# Designing a nanobody against an IrrE N-terminal-like domain-containing protein

Target sequence: MLSHNDIRIGFKKLGRKKVLGLAYKEENRIEIDSSLKGKDFINVTIHELLHILHPYLLEEEIDNSANVITHFLDKYGVIKTEENSNKIV

Starting nanobody, numbered sequentially along the chain: QVQLQESGGGLVQAGGSLRLSCAASGRTDSIRLMGWFRQAPGKEREFVATIMQFGSTTYYTDSVKGRFTISRDNAKNTVYLQMNSLKPDDTAVYYCAASLSLSGPISLAGKYDYWGQGTQVTVSS

Predicted complex (target, then binder):
């Protein structure tokens, strides 16, 4: 079972293709587009983390799960983002 | 399952401004990206701008940066494109588009699942 200490995150301008994020399942590593801000950053980050934690889930299942989680975190004000405060740490 | 309705197109002189609106209806909770493409006569449909679901992140094609601003009003499920300092080269049919997915390149038309009917923008010299 993976913990947060087993997963690496990187930030890049994700190329000419302008994808929002990538998950490297065999490396336990994600890359996030450096232009992402606020709650959109949270949503994409959760999305890519779910690819690492649940590598056999369908893209649709991961997308929906990340969106639901982000919506509830946003709705109940549990976290702050750069648009409201300092960046997430 | 999602319907998009554009408005705000028209004729304007170079240097002028227009604001386009795109109202979304149906299963709007499924929308991850909303944006604008444009198509001039004889050209391929090209990416203009997109805004992500939560409104904090926007992307623009290079030729419109600093002149166009995309924004959204989530309470109205409406996305706006404020177009300033318009040039004759901005003349096109502008299409609103929506994607249900975060995956794939945001600047490719094939990523977008739903499209509006288009609104004409004509910029005279």
């Amino acid at each position: 079972m993976l913990s947060h200490n087993d997963i690496r995150i990187g930030f890049k301008k994700l190329g000419r293709k302008k994808v929002l994020g990538l998950a490297y399942k065999e490396e336990n590593r994600i890359e996030i587009d450096s232009s992402l801000k606020g709650k959109d950053f949270i949503n994409v980050t959760i999305h890519e983390l779910l690819h690492i934690l649940h590598p056999y889930l369908l893209e649709e299942e991961i997308d929906n799960s990340a969106n639901v989680i982000t919506h509830f975190l946003d709705k109940y004000g549990v976290i702050k983002t750069e648009e409201n405060s300092n960046k997430i740490v | 399952q999602v319907q998009l309705q554009e408005s705000g197109g028209g004729l304007v002189q170079a240097g002028g401004s227009l604001r386009l609106s795109c109202a979304a209806s149906g299963r709007t909770d499924s929308i991850r990206l909303m944006g604008w493409f444009r198509q001039a006569p004889g050209k391929e449909r090209e990416f203009v701008a997109t805004i992500m679901q939560f409104g904090s992140t926007t992307y623009y094609t290079d030729s419109v940066k600093g002149r166009f601003t995309i924004s959204r009003d989530n309470a109205k499920n409406t996305v706006y494109l404020q177009m300033n300092s318009l040039k004759p080269d901005d003349t096109a049919v502008y299409y609103c588009a929506a994607s249900l997915s975060l995956s794939g390149p945001i600047s490719l038309a094939g990523k977008y699942d739903y499209w509006g009917q288009g609104t004409q923008v004509t910029v005279s010299s």

All structures and binding effects here are computed predictions that experiments would have to confirm.

## CDR2 and the target's D40

Q: The first step combines M52T, F54Y and S107D. The binder's M52 touches target L20, L36 and D40, F54 meets K39, D40, N43 and T70, and S107 grazes K18. Does the variant lose predicted affinity?

A: No, it gains, and becomes the incumbent, the design to beat. T52 hydrogen-bonds to target D40, Y54 keeps K39 and D40, and D107 settles against K18. A hydroxyl beside an acid and an acid beside a lysine may both help, though neither is tested alone.

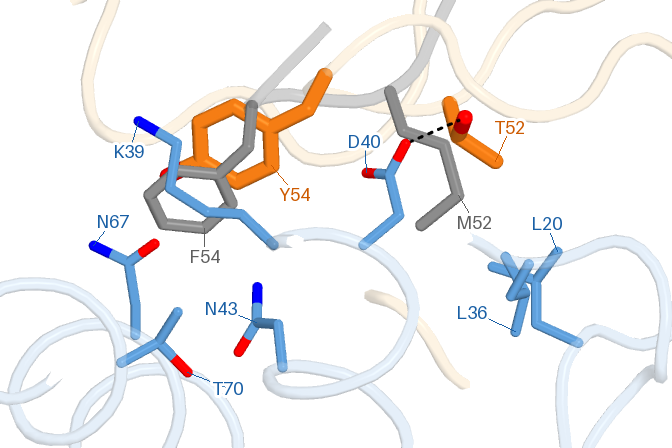
F54Y and M52T near target L20, K39 and D40, with old side chains in gray, new ones in orange and target residues in blue. These views use one predicted model apiece and draw its polar contacts as dashes; a bond that most other predictions lack is treated as absent in the text.

Q: The binder's G55 makes a backbone hydrogen bond to target D40. Is G55T predicted to strengthen or weaken binding?

A: Neither, so the incumbent stays. T55 adds a side-chain bond to D40 and touches target K37, but the binder's Q53 and Y54 lose their backbone bonds to D40, perhaps canceling the gain.

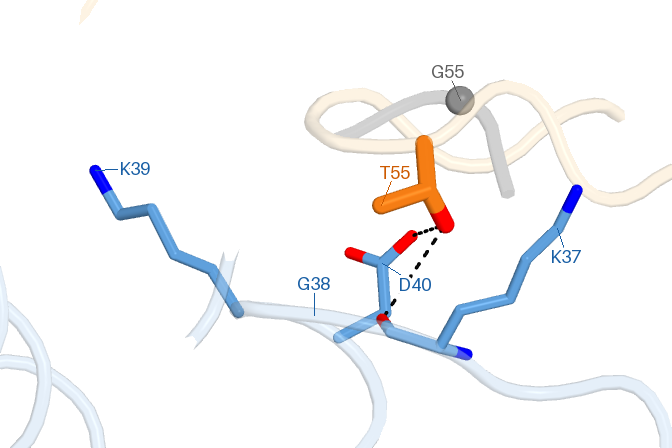
G55T with target K37, G38, K39 and D40.

Q: The binder's D29 brushes target N67, T52 bonds to D40, and Y54 lies against K39 and D40. Is the D29N, T52G, Y54H variant a poorer predicted binder than the incumbent?

A: Yes, and it is dropped. N29 has no lasting contact, H54 shifts toward target K37 and G38, and G52 hardly reaches D40. Losing threonine's hydroxyl is one plausible cause.

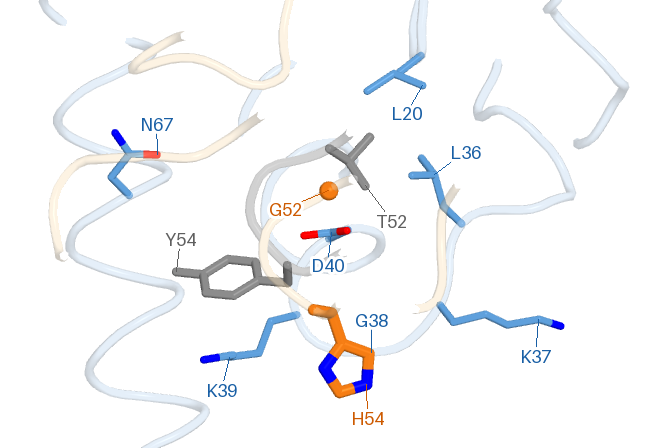
Y54H and T52G near target K37, G38 and D40.

## CDR3, CDR1 and the target's helices

Q: The binder's L102 nestles among target L20, N43, V44 and H47, and its backbone bonds to D63. Does L102P weaken predicted binding?

A: Yes, it does, so leucine stays. P102 keeps only H47. Proline probably cannot reach as far into this partly hydrophobic patch, and it has no backbone NH to donate.

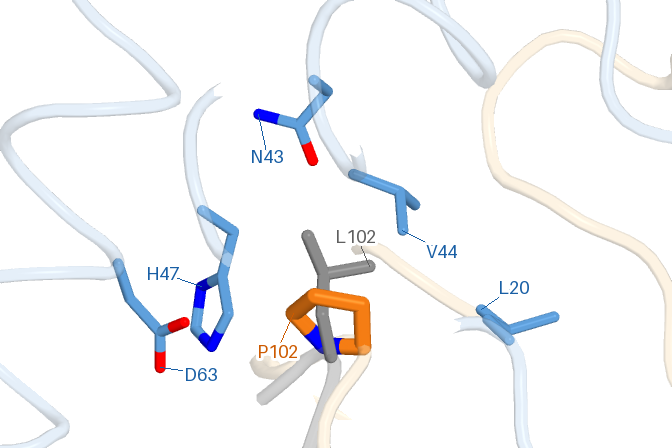
L102P with target L20, N43, V44, H47 and D63.

Q: The binder's L33 touches target L20, and Y54 contacts K39 and D40. Does the L33F, Y54D variant lose predicted affinity?

A: Yes, heavily, and it is discarded. No reliable bound arrangement emerges, so explanations are tentative: D54 may repel target D40, or F33 may be too bulky.

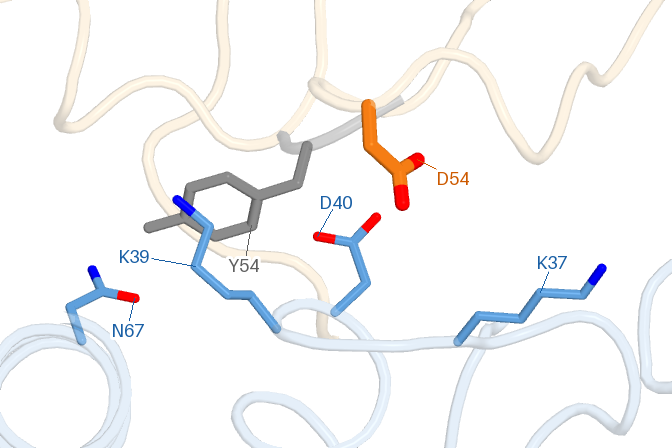
Y54D near target K37, K39 and D40.

Q: The binder's P105 only skims target K18 and V19. Is P105R predicted to strengthen or weaken binding?

A: To strengthen it, giving a new incumbent. R105 lies against K18. Both are positive, so the benefit more likely comes from contact along their hydrocarbon stems, or from freeing the loop of proline's constraint.

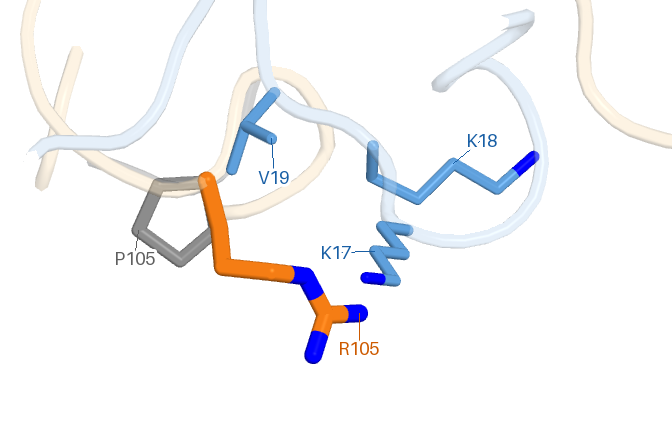
P105R with target K17, K18 and V19.

Q: The binder's R32 rests on target N67, and D107 on K18. Is the R32H, D107W variant a poorer predicted binder?

A: Yes, far poorer, and it is set aside. The complex cannot be modeled with confidence. Both mutations trade a charged side chain for a ring, and either could be responsible.

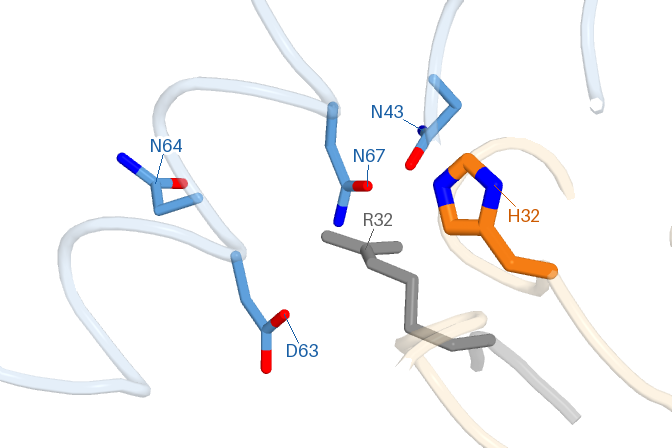
R32H near target D63, N64 and N67.

Q: The binder's D29 sits at the fringe, just reaching target N67. Does D29F weaken predicted binding?

A: No, binding looks unaffected, and D29 stays. F29 bonds to N67 through its backbone, so the ring itself seems to add little.

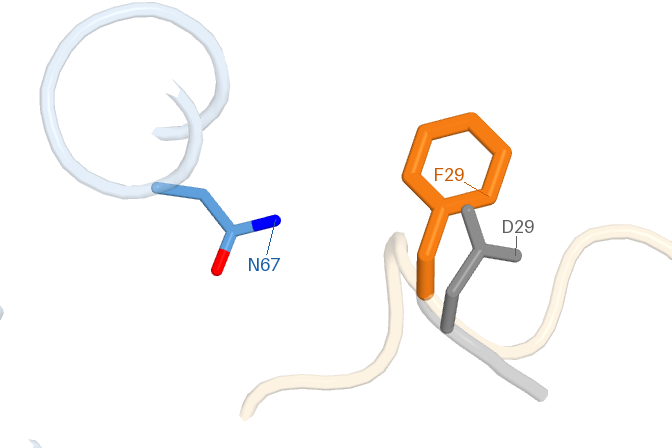
D29F with target N67.

Q: The binder's S103 hydrogen-bonds to target H47 and E59, while R32 touches N67 and D107 touches K18. Does the R32Q, S103Y, D107W variant lose predicted affinity?

A: Yes, by a wide margin, and none is kept. The binder's placement becomes uncertain. D107W recurs as a suspect, but tyrosine could also crowd the space serine occupied.

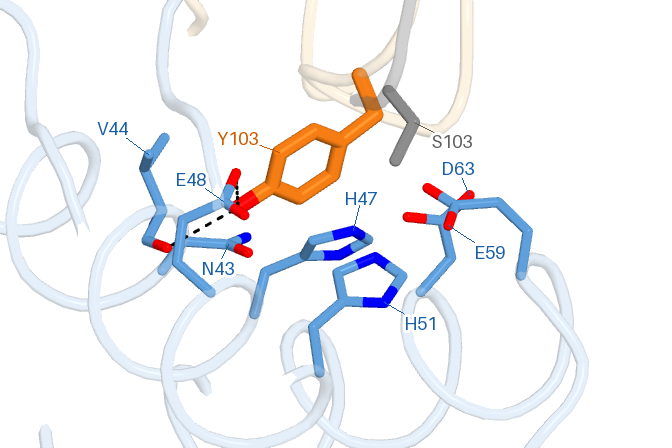
S103Y near target H47, E48, H51 and E59.

Q: The binder's T52 bonds to target D40, and R32 meets N67. Are R32H and T52K together predicted to strengthen or weaken binding?

A: To weaken it greatly, so the incumbent stands. No trustworthy complex is found. Lysine could complement D40's charge but may not fit here, and R32H could equally be the cause.

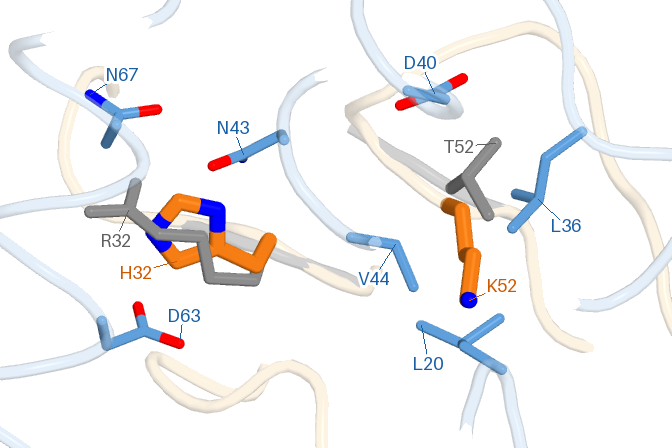
T52K and R32H laid onto the earlier design's pose, near target D40 and N67.

## The loops facing D40, H47 and E59

Q: The binder's G55 bonds to target D40 through its backbone, and S103 bonds to H47 and E59. Is the G55T, S103G variant a poorer predicted binder?

A: No, it is better, and takes over as incumbent. T55 again adds a bond to D40 and contact with K37, while G103 almost lets go of H47 and E59. G55T alone was neutral in an earlier background, which hints that glycine's small size or flexibility helps, alone or in combination.

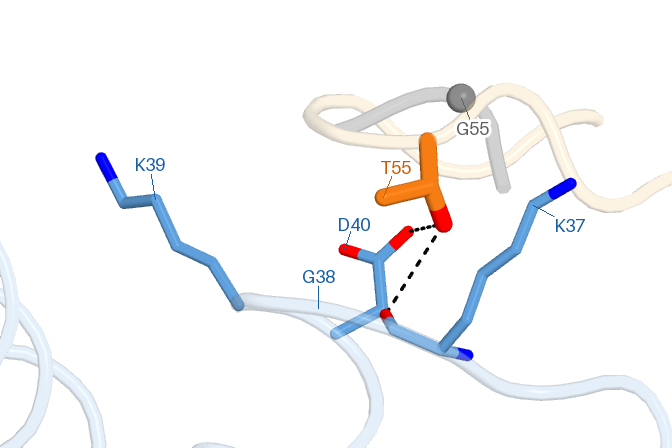
G55T beside target K37 and D40.

Q: The binder's G103 now makes only glancing contact with target H47 and E59. Does G103Q weaken predicted binding?

A: Yes, sharply, so glycine stays. Q103 presses on H47, while the binder's R32, T57 and Y59 each lose contact elsewhere. A large side chain here may push the nanobody out of position.

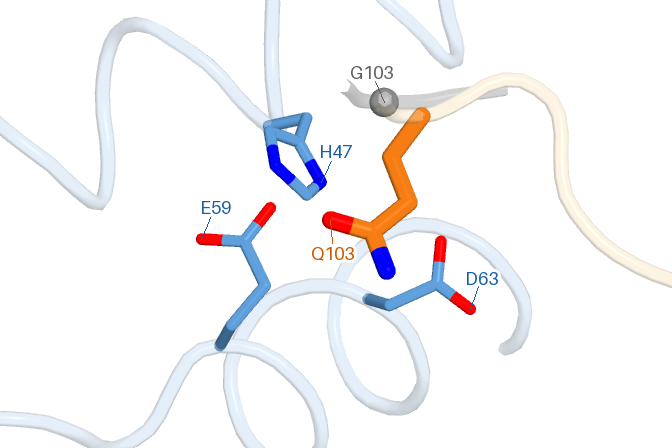
G103Q with target H47, E59 and D63.

Q: Next door, the binder's G104 lightly touches target K18, V19 and E59. Does G104L lose predicted affinity?

A: Yes, and it is not kept. L104 leans on E59, an acid that is probably a poor partner for leucine. The loop may also need glycine's backbone freedom.

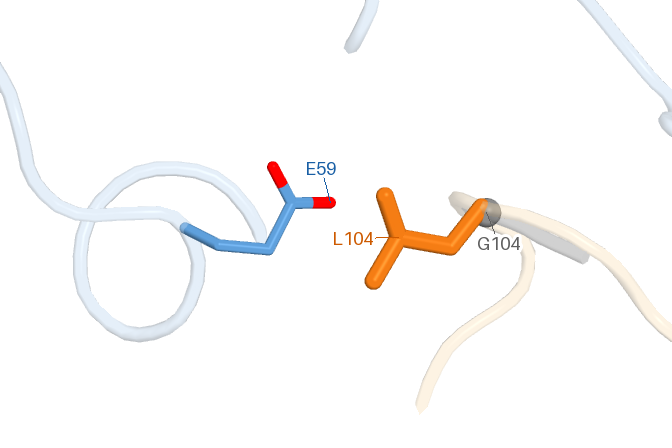
G104L with target E59.

## Across the interface, from K18 to N67

Q: The binder's T52 bonds to target D40, L100's backbone bonds to N67, and R105 touches K18 and V19. Is the T52I, L100I, R105K variant predicted to strengthen or weaken binding?

A: To weaken it substantially, so it is dropped. I100 keeps its backbone bond, and K105 trades K18 for a bond to the backbone of target K17. I52 touches L20 and D40 but cannot hydrogen-bond through its side chain, a likely contributor.

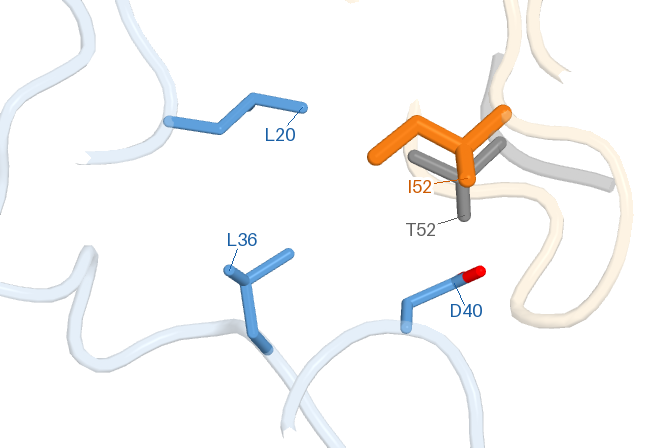
T52I with target L20, L36 and D40.

Q: The binder's Y54 contacts target K39 and D40, while I106 touches K18 and L20 and pairs backbones with K18. Is the Y54I, I106L variant a poorer predicted binder?

A: Yes, much poorer, and the incumbent holds. L106 preserves those contacts and adds target V19, whereas I54 retains only K39. That points to the lost tyrosine, without isolating it.

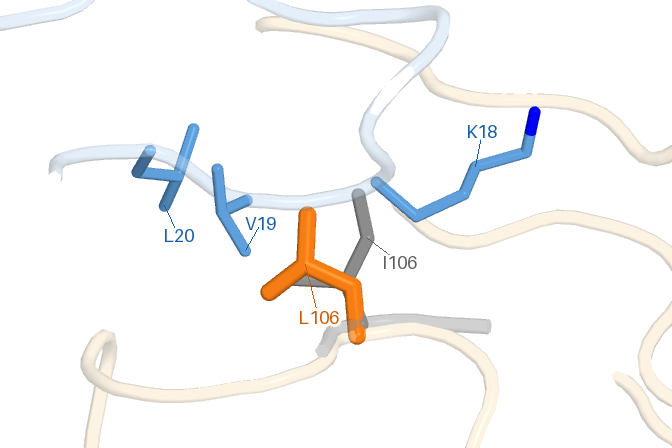
I106L with target K18, V19 and L20.

Q: The binder's D113 has no persistent contact with the target. Does D113R weaken predicted binding?

A: No, it strengthens it and is carried forward. R113 also stays clear of the target, so its own contacts cannot explain the gain. The binder's Y54 now reaches target N43 and T70, and T55 sits closer against D40, suggesting an indirect effect.

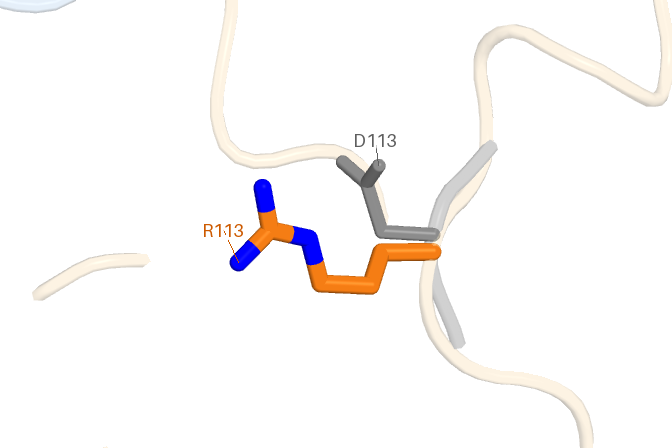
D113R, with no target residue close enough to be drawn.

Q: The binder's R32 bonds to target N67, Y54 spans K39, D40, N43 and T70, and L102 touches L20, D40, N43 and V44. Does the R32E, Y54S, L102N variant lose predicted affinity?

A: Yes, a great deal, and it is discarded. E32 brings negative charge near target D40, S54 keeps only K39, and N102 keeps only L20 and V44. Repulsion and reduced packing may both contribute.

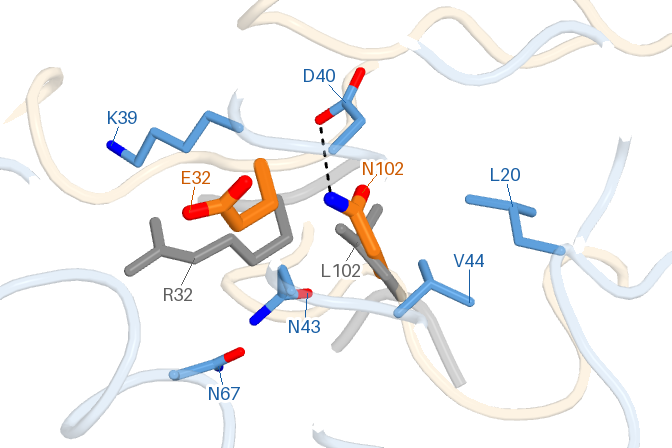
L102N and R32E near target L20, D40, V44 and N67.

Q: The binder's R32 bonds to target N67, T57 to K37, and Y59 to D33 and S35 while touching L20. Is the R32K, T57M, Y59N variant predicted to strengthen or weaken binding?

A: To strengthen it, making it the incumbent. K32 still touches N67, N59 largely withdraws, and M57 stretches across target L20, D33, S35 and L36. The binder's Y60 gains a backbone bond to K18. Methionine may fill space that tyrosine vacates, with packing outweighing the lost hydrogen bonds.

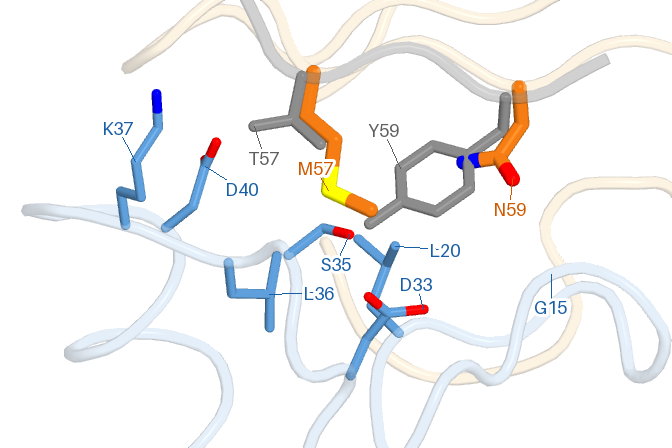
T57M and Y59N near target L20, D33, S35 and L36.

Q: The binder's K32 touches target N67, and Y54 covers K39, D40, N43 and T70. Is the K32Y, Y54L variant a poorer predicted binder?

A: Yes, far poorer, and it is not adopted. Y32 maintains the N67 contact, but L54 holds only K39. Leucine probably cannot cover the same surface as tyrosine, though the lost charge at 32 may matter too.

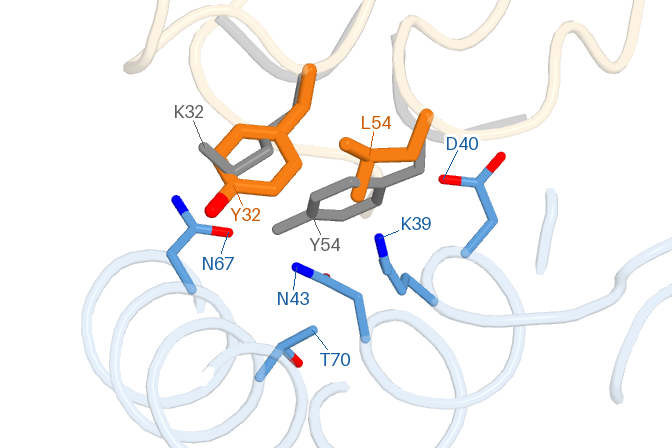
Y54L and K32Y near target K39, D40, N43, N67 and T70.

## The whole interface

The best design carries R32K, M52T, F54Y, G55T, T57M, Y59N, S103G, P105R, S107D and D113R. It is predicted to bind far better than the start, with a confidently modeled interface.

Final sequence: QVQLQESGGGLVQAGGSLRLSCAASGRTDSIKLMGWFRQAPGKEREFVATITQYTSMTNYTDSVKGRFTISRDNAKNTVYLQMNSLKPDDTAVYYCAASLSLGGRIDLAGKYRYWGQGTQVTVSS

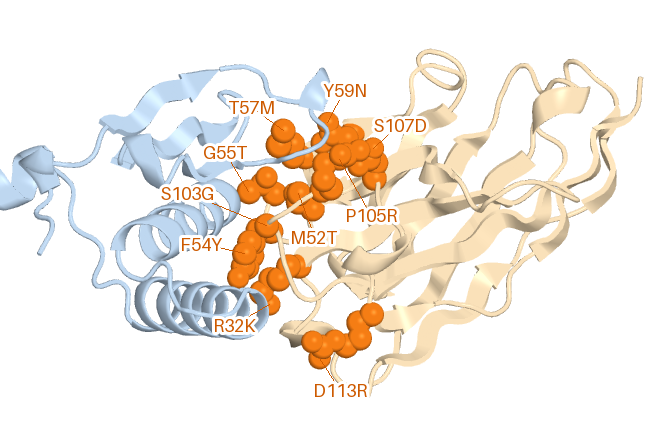
The final complex, with the target in pale blue, the binder in pale orange and side chains that differ from the start as orange spheres.

The predictions favor small hydroxyl side chains around the target's D40, supplied by the binder's T52 and T55, with tyrosine at 54 covering target K39, D40, N43 and T70. They favor hydrophobic side chains beside target L20: M57 reaching toward L36, and L102 toward V44.

Target K18 is held by the binder's I106, D107 and framework residues F47 and Y60, with R105 alongside on V19. Target N67 meets the backbone of L100 and a long, positive side chain at 32, while the binder's S101 bonds to target D63. Arginine at 113 is favored without direct contact.

The clearest things to avoid, each tested alone, are proline at binder position 102, glutamine at 103 and leucine at 104, where the last two displace glycines. Evidence from combined mutations also argues against acids near target D40, giving up T52 or Y54, removing the positive charge at 32, and tryptophan at 107.